Engineer: The target is UPF0145 protein CEB3_c34100, from bacteria.

Target sequence: MEHNNRVKWDGSQFEKGGDGMLVVTTENINGYEVTDVKGQVFGVVVRSRGLGGNVVAGLRSLVGGEIHEYTALLEDTRKQAVDRLVGNAQAMGANAVVMMRFDSSEIGQTMSEIVAYGTAVVVEKKG

Starting minibinder sequence: EPPPFSDEEIREMAREIMERLGLDVDDPRAFDAAVEIVAALVNMPDDSVVDLGPLLAKIYGANSPDFLRKVKAFFRVFQEVHEEFQ

Computed backbone of the complex, before any changes:
């Protein structure tokens, strides 16, 4: 599975549930060409409590061609934002999201908003 | 126990948020979405997560330019209005 492979990034590239949606932080995906651009796509979630102390991205090496840019800490809330992004991209007819990024802010003292965003596209394997 | 805000207070907060953001409070699709967002935020259980993307898309449009900036502005104004209603 080439993108049935799994990948994690931010650097990260996720594969989600049934459709093998490719999610990358880069503009292109090696071995694939973009054949259609569906538009911008977002996953917006709010979590109550505690996010300010818990922001994490797992950083492991990109050794061996693997990008692991969920670097220091991974948060369940970030994963939920990506899950919504993927679902929204699927609803637009995309099979990939490129240039995926996160943005987060606090809402008062008890809540945080997290946005995953990127460009929903259709890619086809080259060759 | 009693909810922190009545349904009427929630609608008043949504209207105030939309007015401060320059949104059309007479647009029923956007107003109803804003009410749902406010209700979700003020009633959030501890340690919960809510997906607000579809509701924000009803307010701004899924392909709105500057959607991220608009989303952040919405939550900033929500915080201000929420504090004023407490």
């Amino acid at each position: 599975m080439e993108h049935n492979n799994r990948v994690k990034w931010d650097g990260s590239q996720f594969e989600k549930g049934g459709d093998g949606m490719l999610v990358v932080t880069t503009e292109n995906i090696n071995g694939y060409e973009v054949t259609d651009v569906k538009g911008q796509v977002f996953g917006v979630v709010v979590r109550s409590r505690g996010l300010g102390g818990n922001v994490v991205a797992g950083l492991r090496s990109l050794v061996g061609g693997e990008i692991h840019e969920y670097t220091a800490l991974l948060e369940d809330t970030r994963k939920q934002a990506v899950d919504r992004l993927v679902g929204n991209a699927q609803a637009m007819g995309a099979n990939a999201v490129v240039m995926m990024r996160f943005d987060s802010s606090e809402i008062g003292q008890t809540m945080s908003e997290i946005v995953a965003y990127g460009t929903a596209v259709v890619v086809e394997k080259k060759g | 126990e009693p909810p922190p805000f009545s349904d009427e207070e929630i609608r008043e907060m949504a209207r105030e948020i939309m007015e401060r953001l320059g949104l059309d409070v007479d647009d029923p699709r956007a107003f109803d979405a804003a009410v749902e967002i406010v209700a979700a935020l003020v009633n959030m259980p501890d340690d919960s997560v809510v997906d607000l993307g579809p509701l924000l898309a009803k307010i701004y449009g899924a392909n709105s330019p500057d959607f991220l900036r608009k989303v952040k502005a919405f939550f900033r104004v929500f915080q201000e209005v929420h504090e004023e209603f407490q």

Analyst: All structures and outcomes here are computed rather than measured, so real binding may differ.

Engineer: The first round changes the binder's V to I at position 50, D to K at 51 and K to Q at 72. What happens?

Analyst: The set is computed to be strongly unfavorable, and the model cannot place the binder reliably. In the starting design, our baseline, strand residue D51 forms a salt bridge with target R84, and K72 in helix 4 forms others with target D103 and E113. Reversing one charge and removing the other plausibly outweighs the mild change at V50, whose backbone bonds to target V46.

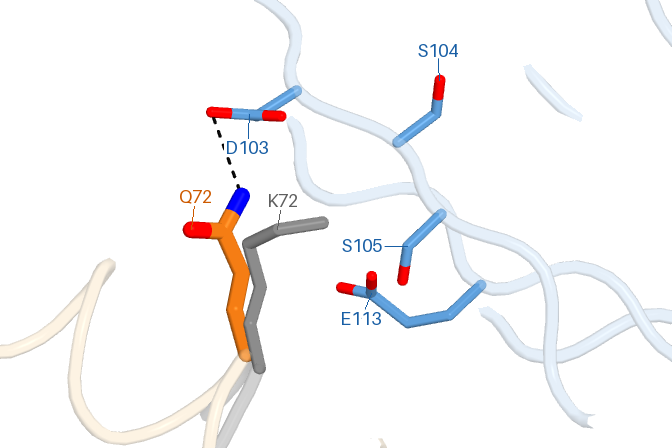
K to Q at position 72 near target D103, S105 and E113, with the old side chain gray, the new one orange and target residues blue. Each close-up shows one of several predicted models, with close polar atoms joined by dashes; the text goes by what most predictions agree on, which may be fewer bonds.

Engineer: What about D to E at position 46, D to K at 47, G to V at 53 and F to Y at 78?

Analyst: The calculation strongly disfavors them and finds no dependable arrangement. Binder D46 and D47 only graze the target, but lysine could be repelled by nearby target R47 and R49. Binder G53 bonds to the backbone of target V44, where valine may crowd the fit, and F78 rests on target I107, which offers a hydroxyl no side-chain partner.

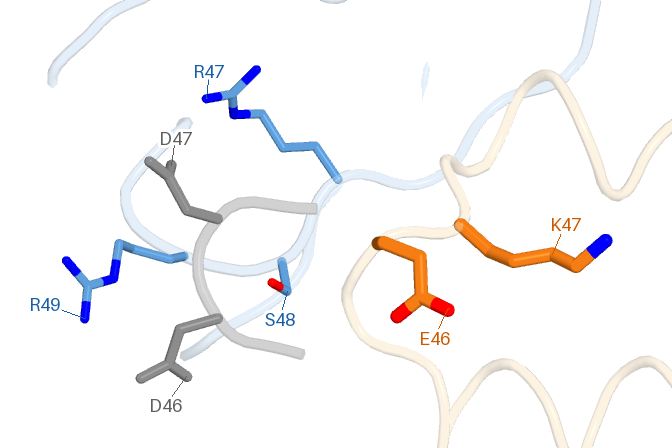
D to E at position 46 and D to K at 47, overlaid on the baseline pose near target R47, S48 and R49.

Engineer: And L to Q at position 41, D to Y at 46, V to L at 49 and D to Y at 51?

Analyst: This variant is predicted to bind much more weakly, with its position unresolved. Binder L41 in helix 2 covers target V46 and M111, a greasy patch ill suited to glutamine. Binder V49 sits against target V45, R47 and Q80, and enlarging it while adding two tyrosines may overcrowd the strand region.

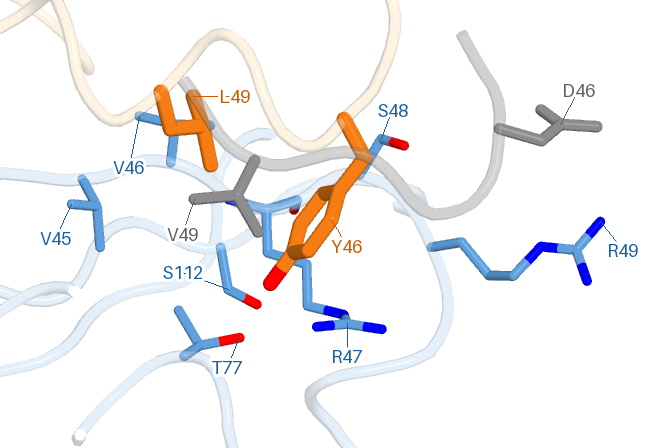
V to L at position 49 and D to Y at 46, overlaid on the baseline pose near target V45 through R49.

Engineer: Suppose we take V to P at position 50, D to V at 51, G to W at 53 and S to Y at 64.

Analyst: That is predicted to destabilize the complex severely, leaving no credible docking. Binder V50 pairs backbone to backbone with target V46, and proline lacks the amide hydrogen for such pairing. Large rings also replace binder G53 and S64, whose backbones bond to target V44 and Q40, so several causes are possible.

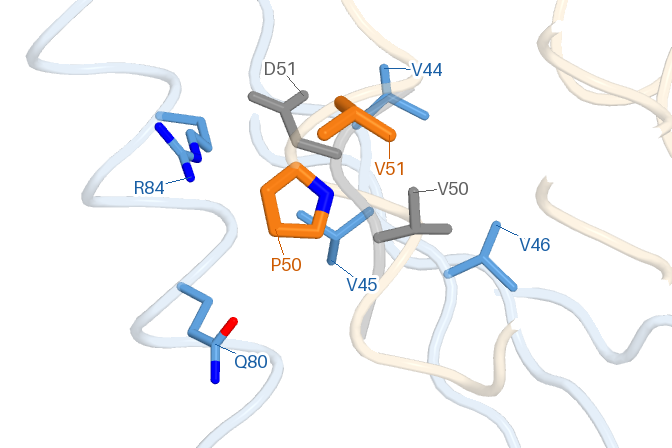
V to P at position 50 and D to V at 51, overlaid on the baseline pose near target V44, V46 and R84.

Engineer: How do P to I at position 45, D to E at 47 and L to R at 52 fare?

Analyst: They are strongly disfavored, and the binder's placement becomes uncertain. Binder P45 and D47 make only glancing contact, whereas L52 bonds to the backbone of target V44 and leans on target V46. Putting a charge into that nonpolar contact is the likeliest problem.

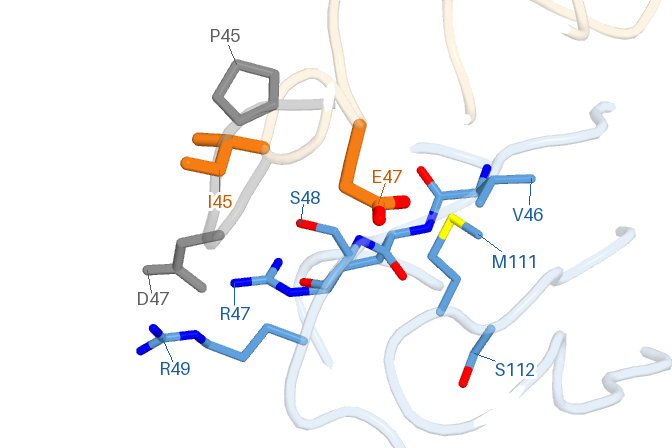
D to E at position 47 and P to I at 45, overlaid on the baseline pose near target R47, S48 and R49.

Engineer: What of P to Y at position 45, S to F at 48, V to M at 50 and F to M at 75?

Analyst: The result is computed to be very unfavorable, without a trustworthy complex. Binder F75 in helix 4 spans target V44, V46, I107 and E113, and flexible methionine may fill that space less well. Binder S48 and V50 pair with the target's strand, which larger side chains could disturb.

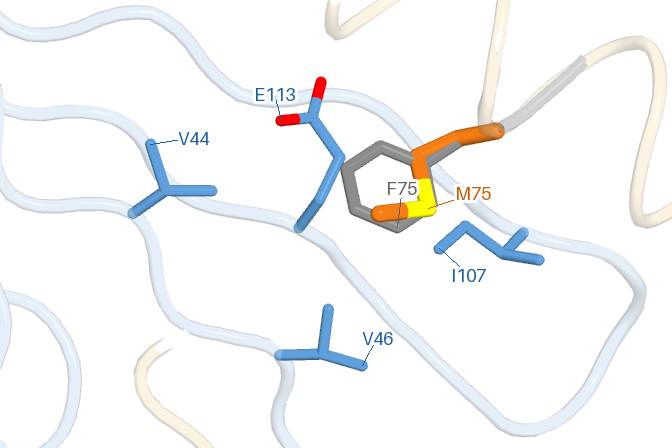
F to M at position 75, overlaid on the baseline pose among target V44, V46, I107 and E113.

Engineer: Now S to G at position 48, D to P at 51 and N to Q at 63?

Analyst: This design is predicted to bind much more tightly and becomes the baseline. Binder G48 keeps the backbone bond to target S48. Binder P51 still lies against target R84, so the salt bridge is dispensable here, and proline may stiffen the strand's end. The longer Q63 hydrogen-bonds to the backbone of target Q40, which N63 only brushed. The three share the credit.

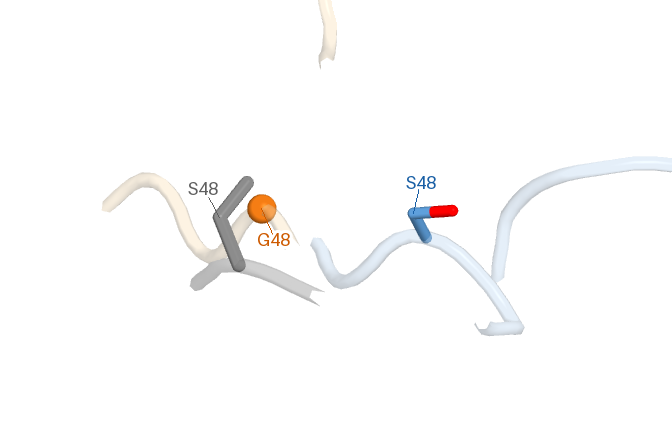
S to G at position 48 beside target S48.

Engineer: From there, what do A to R at position 39, D to P at 46, P to D at 54 and Q to N at 63 do?

Analyst: They are computed to be unfavorable, so the baseline stands. Binder D46 had backbone bonds to target S48 and G50, while P46 holds no lasting contact. Shortening Q63 loses its bond to target Q40, and binder A62 loses one too. Those losses may explain the result, since R39 stays off the target and D54 merely skims it.

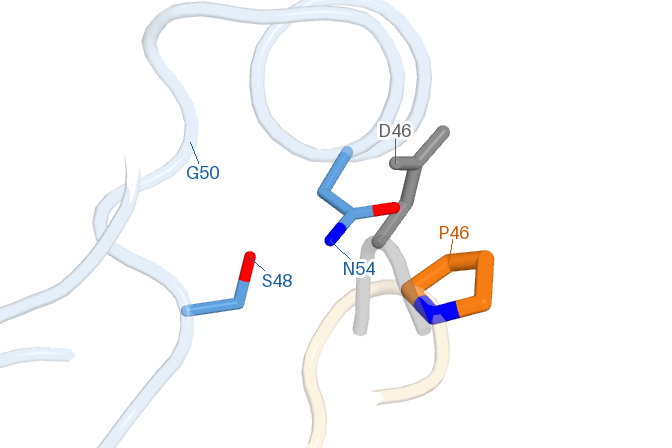
D to P at position 46 near target S48, G50 and N54.

Engineer: Consider P to Q at position 51, F to V at 67, K to H at 72 and F to R at 75.

Analyst: The calculation disfavors this heavily and settles on no reliable pose. Binder F67 covered target F42, K72 paired with target D103, and F75 lay on target V46 and I107. Valine is smaller, histidine is shorter and mostly neutral, and arginine brings charge to a largely nonpolar surface, so helix 4 probably loses its hold.

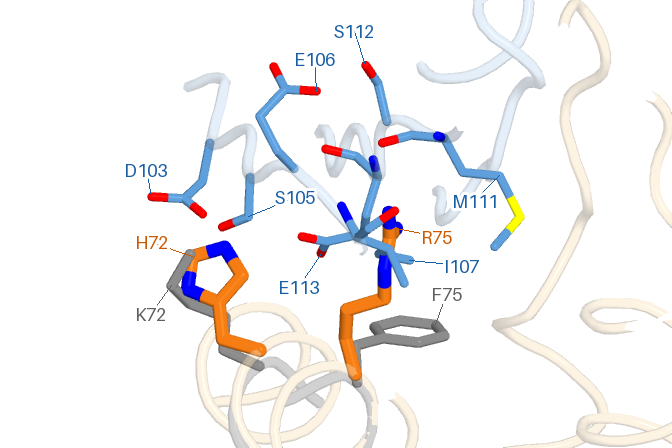
F to R at position 75 and K to H at 72, overlaid on the baseline pose near target D103, I107 and E113.

Engineer: And G to S at position 48, P to D at 51, L to P at 55 and Q to N at 63?

Analyst: Weaker binding is predicted. Three of these restore starting residues, and the salt bridge to target R84 returns, but binder residues 62 and 63 again lose their bonds to target Q40. Proline at 55 has no lasting target contact, though it could strain helix 3.

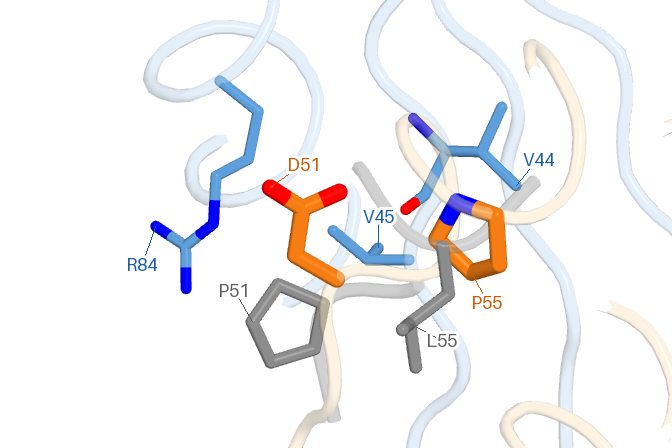
P to D at position 51 and L to P at 55 near target V44, V45 and R84.

Engineer: What follows from D to I at position 46, D to L at 47, S to L at 64 and Q to T at 79?

Analyst: They are predicted to destabilize the complex greatly, and no convincing placement remains. Binder D46 and S64 make backbone bonds in loops, where the new greasy side chains may favor other shapes. Threonine is also probably too short to copy binder Q79's bond to target G108.

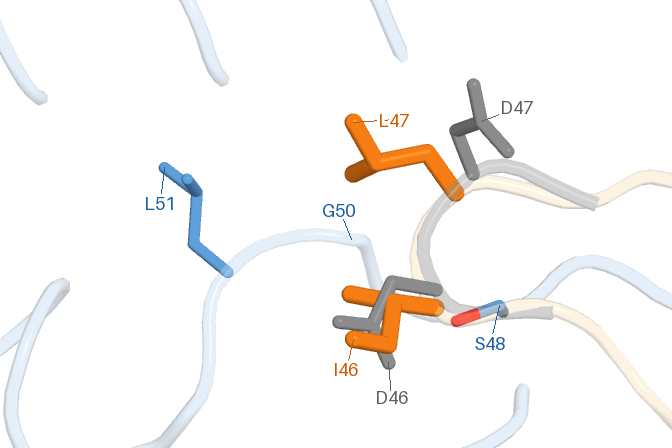
D to I at position 46 and D to L at 47, overlaid on the baseline pose near target S48, G50 and L51.

Engineer: How about D to W at position 46, L to V at 52 and V to E at 71?

Analyst: This is computed to be strongly unfavorable, although the binder still docks. Binder W46 keeps a bond to target S48, and V52 retains its backbone pairing with target V44. However, binder E71 puts a negative charge beside target E113, and binder L68 comes away from target D103. Repulsion is a reasonable suspect.

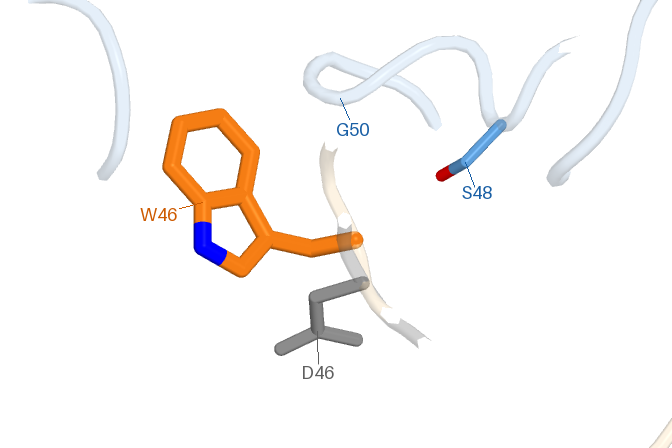
D to W at position 46 near target S48 and G50.

Engineer: Then D to F at position 47, L to Y at 68, F to Y at 75 and F to D at 78?

Analyst: Binding is predicted to be far weaker, with no well-defined complex. Binder L68 fits against target D103, V115 and Y117, where tyrosine may be too large. The changes at 75 and 78 add a hydroxyl and a charge where phenylalanines covered target I107, probably spoiling that hydrophobic contact.

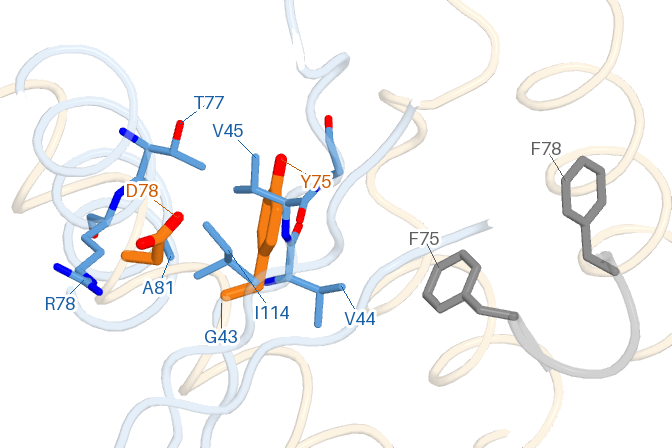
F to Y at position 75 and F to D at 78, overlaid on the baseline pose near target V44, V45 and V46.

Engineer: What happens with D to N at position 27, M to L at 44, D to G at 47 and V to E at 49?

Analyst: The calculation favors them, and they are carried forward. Binder E49 forms a salt bridge with target R47 and lies against target V45 and Q80, despite the like charge of target D76 nearby. Binder G47 makes backbone bonds to target R47 and S48, perhaps helped by glycine's flexibility. L44 gives up contact with target V46, and N27 stays outside the interface. The new polar bonds plausibly account for the gain.

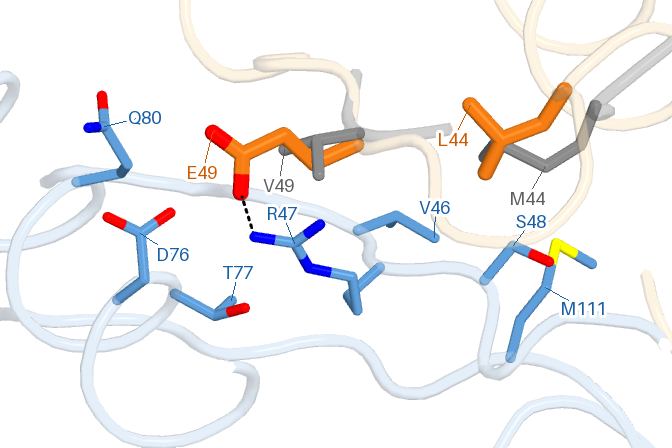
V to E at position 49 and M to L at 44 near target R47, D76, Q80 and M111.

Engineer: And A to R at position 39, D to P at 46, R to Q at 69 and Q to A at 79?

Analyst: These are predicted to stabilize the complex, giving a new baseline. The contacts do not explain why: binder P46 rests on target G50 and L51 as D46 did, A79 keeps target I107 but loses G108, and positions 39 and 69 make no lasting contact. R39 and P46 appeared in a disfavored set earlier, so their effect may depend on neighbors such as G47, or that set's other changes were responsible.

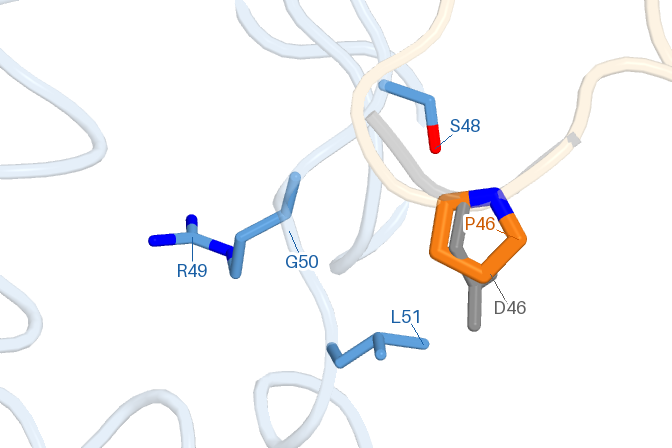
D to P at position 46 near target S48, R49, G50 and L51.

Engineer: What about F to N at position 67, L to S at 68, K to L at 72 and F to L at 75?

Analyst: The set is strongly disfavored, and the binder has no secure placement. It shrinks the side chains covering target F42, V115 and V46 and removes the salt bridge to target D103, probably undoing much of helix 4's grip.

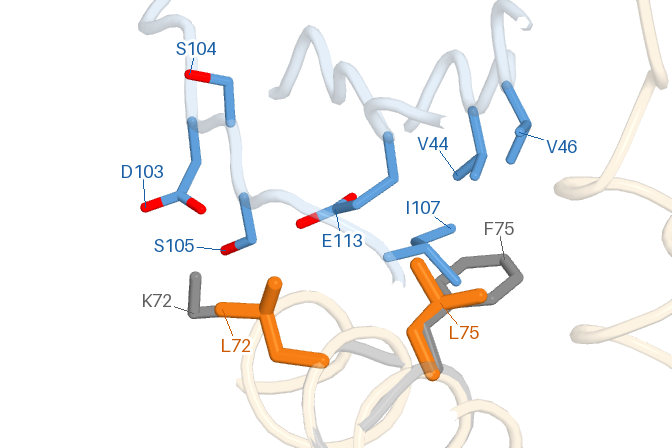
K to L at position 72 and F to L at 75, overlaid on the baseline pose near target V46, D103 and I107.

Engineer: Which design comes out best, and what does this target want?

Analyst: The best is the baseline from round fifteen, predicted to bind far more tightly than the start, with a confidently modelled interface.

Its sequence: EPPPFSDEEIREMAREIMERLGLDVDNPRAFDAAVEIVRALVNLPPGGEVPLGPLLAKIYGAQSPDFLQKVKAFFRVFAEVHEEFQ

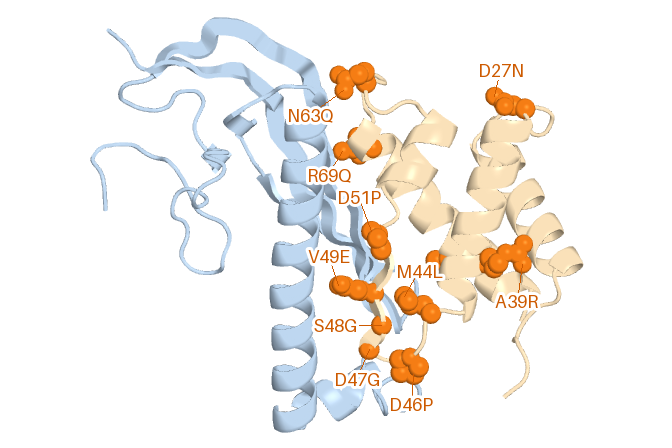
The whole final complex, with the target pale blue, the binder pale orange and side chains that differ from the start as orange spheres.

Analyst: The predictions favor a binder strand that pairs with target residues 44 to 49, using glycines at 47 and 48, an acid at 49 facing target R47, valine at 50 and proline at 51. They favor glutamine at 63 reaching target Q40, and lysine at 72 meeting target D103 and S105. The nonpolar contact comes from binder L41, L52, L56, F67, L68, F75 and F78, which cover target F42, V44, V46, I107, V115 and Y117.

They disfavor sets that shrink those hydrophobic residues or make them polar, put bulk at 47, 48 or 53, place proline at 50, or bring an acid beside target E113. Since every round combines changes, these preferences are inferred from groups and are not established for any single residue.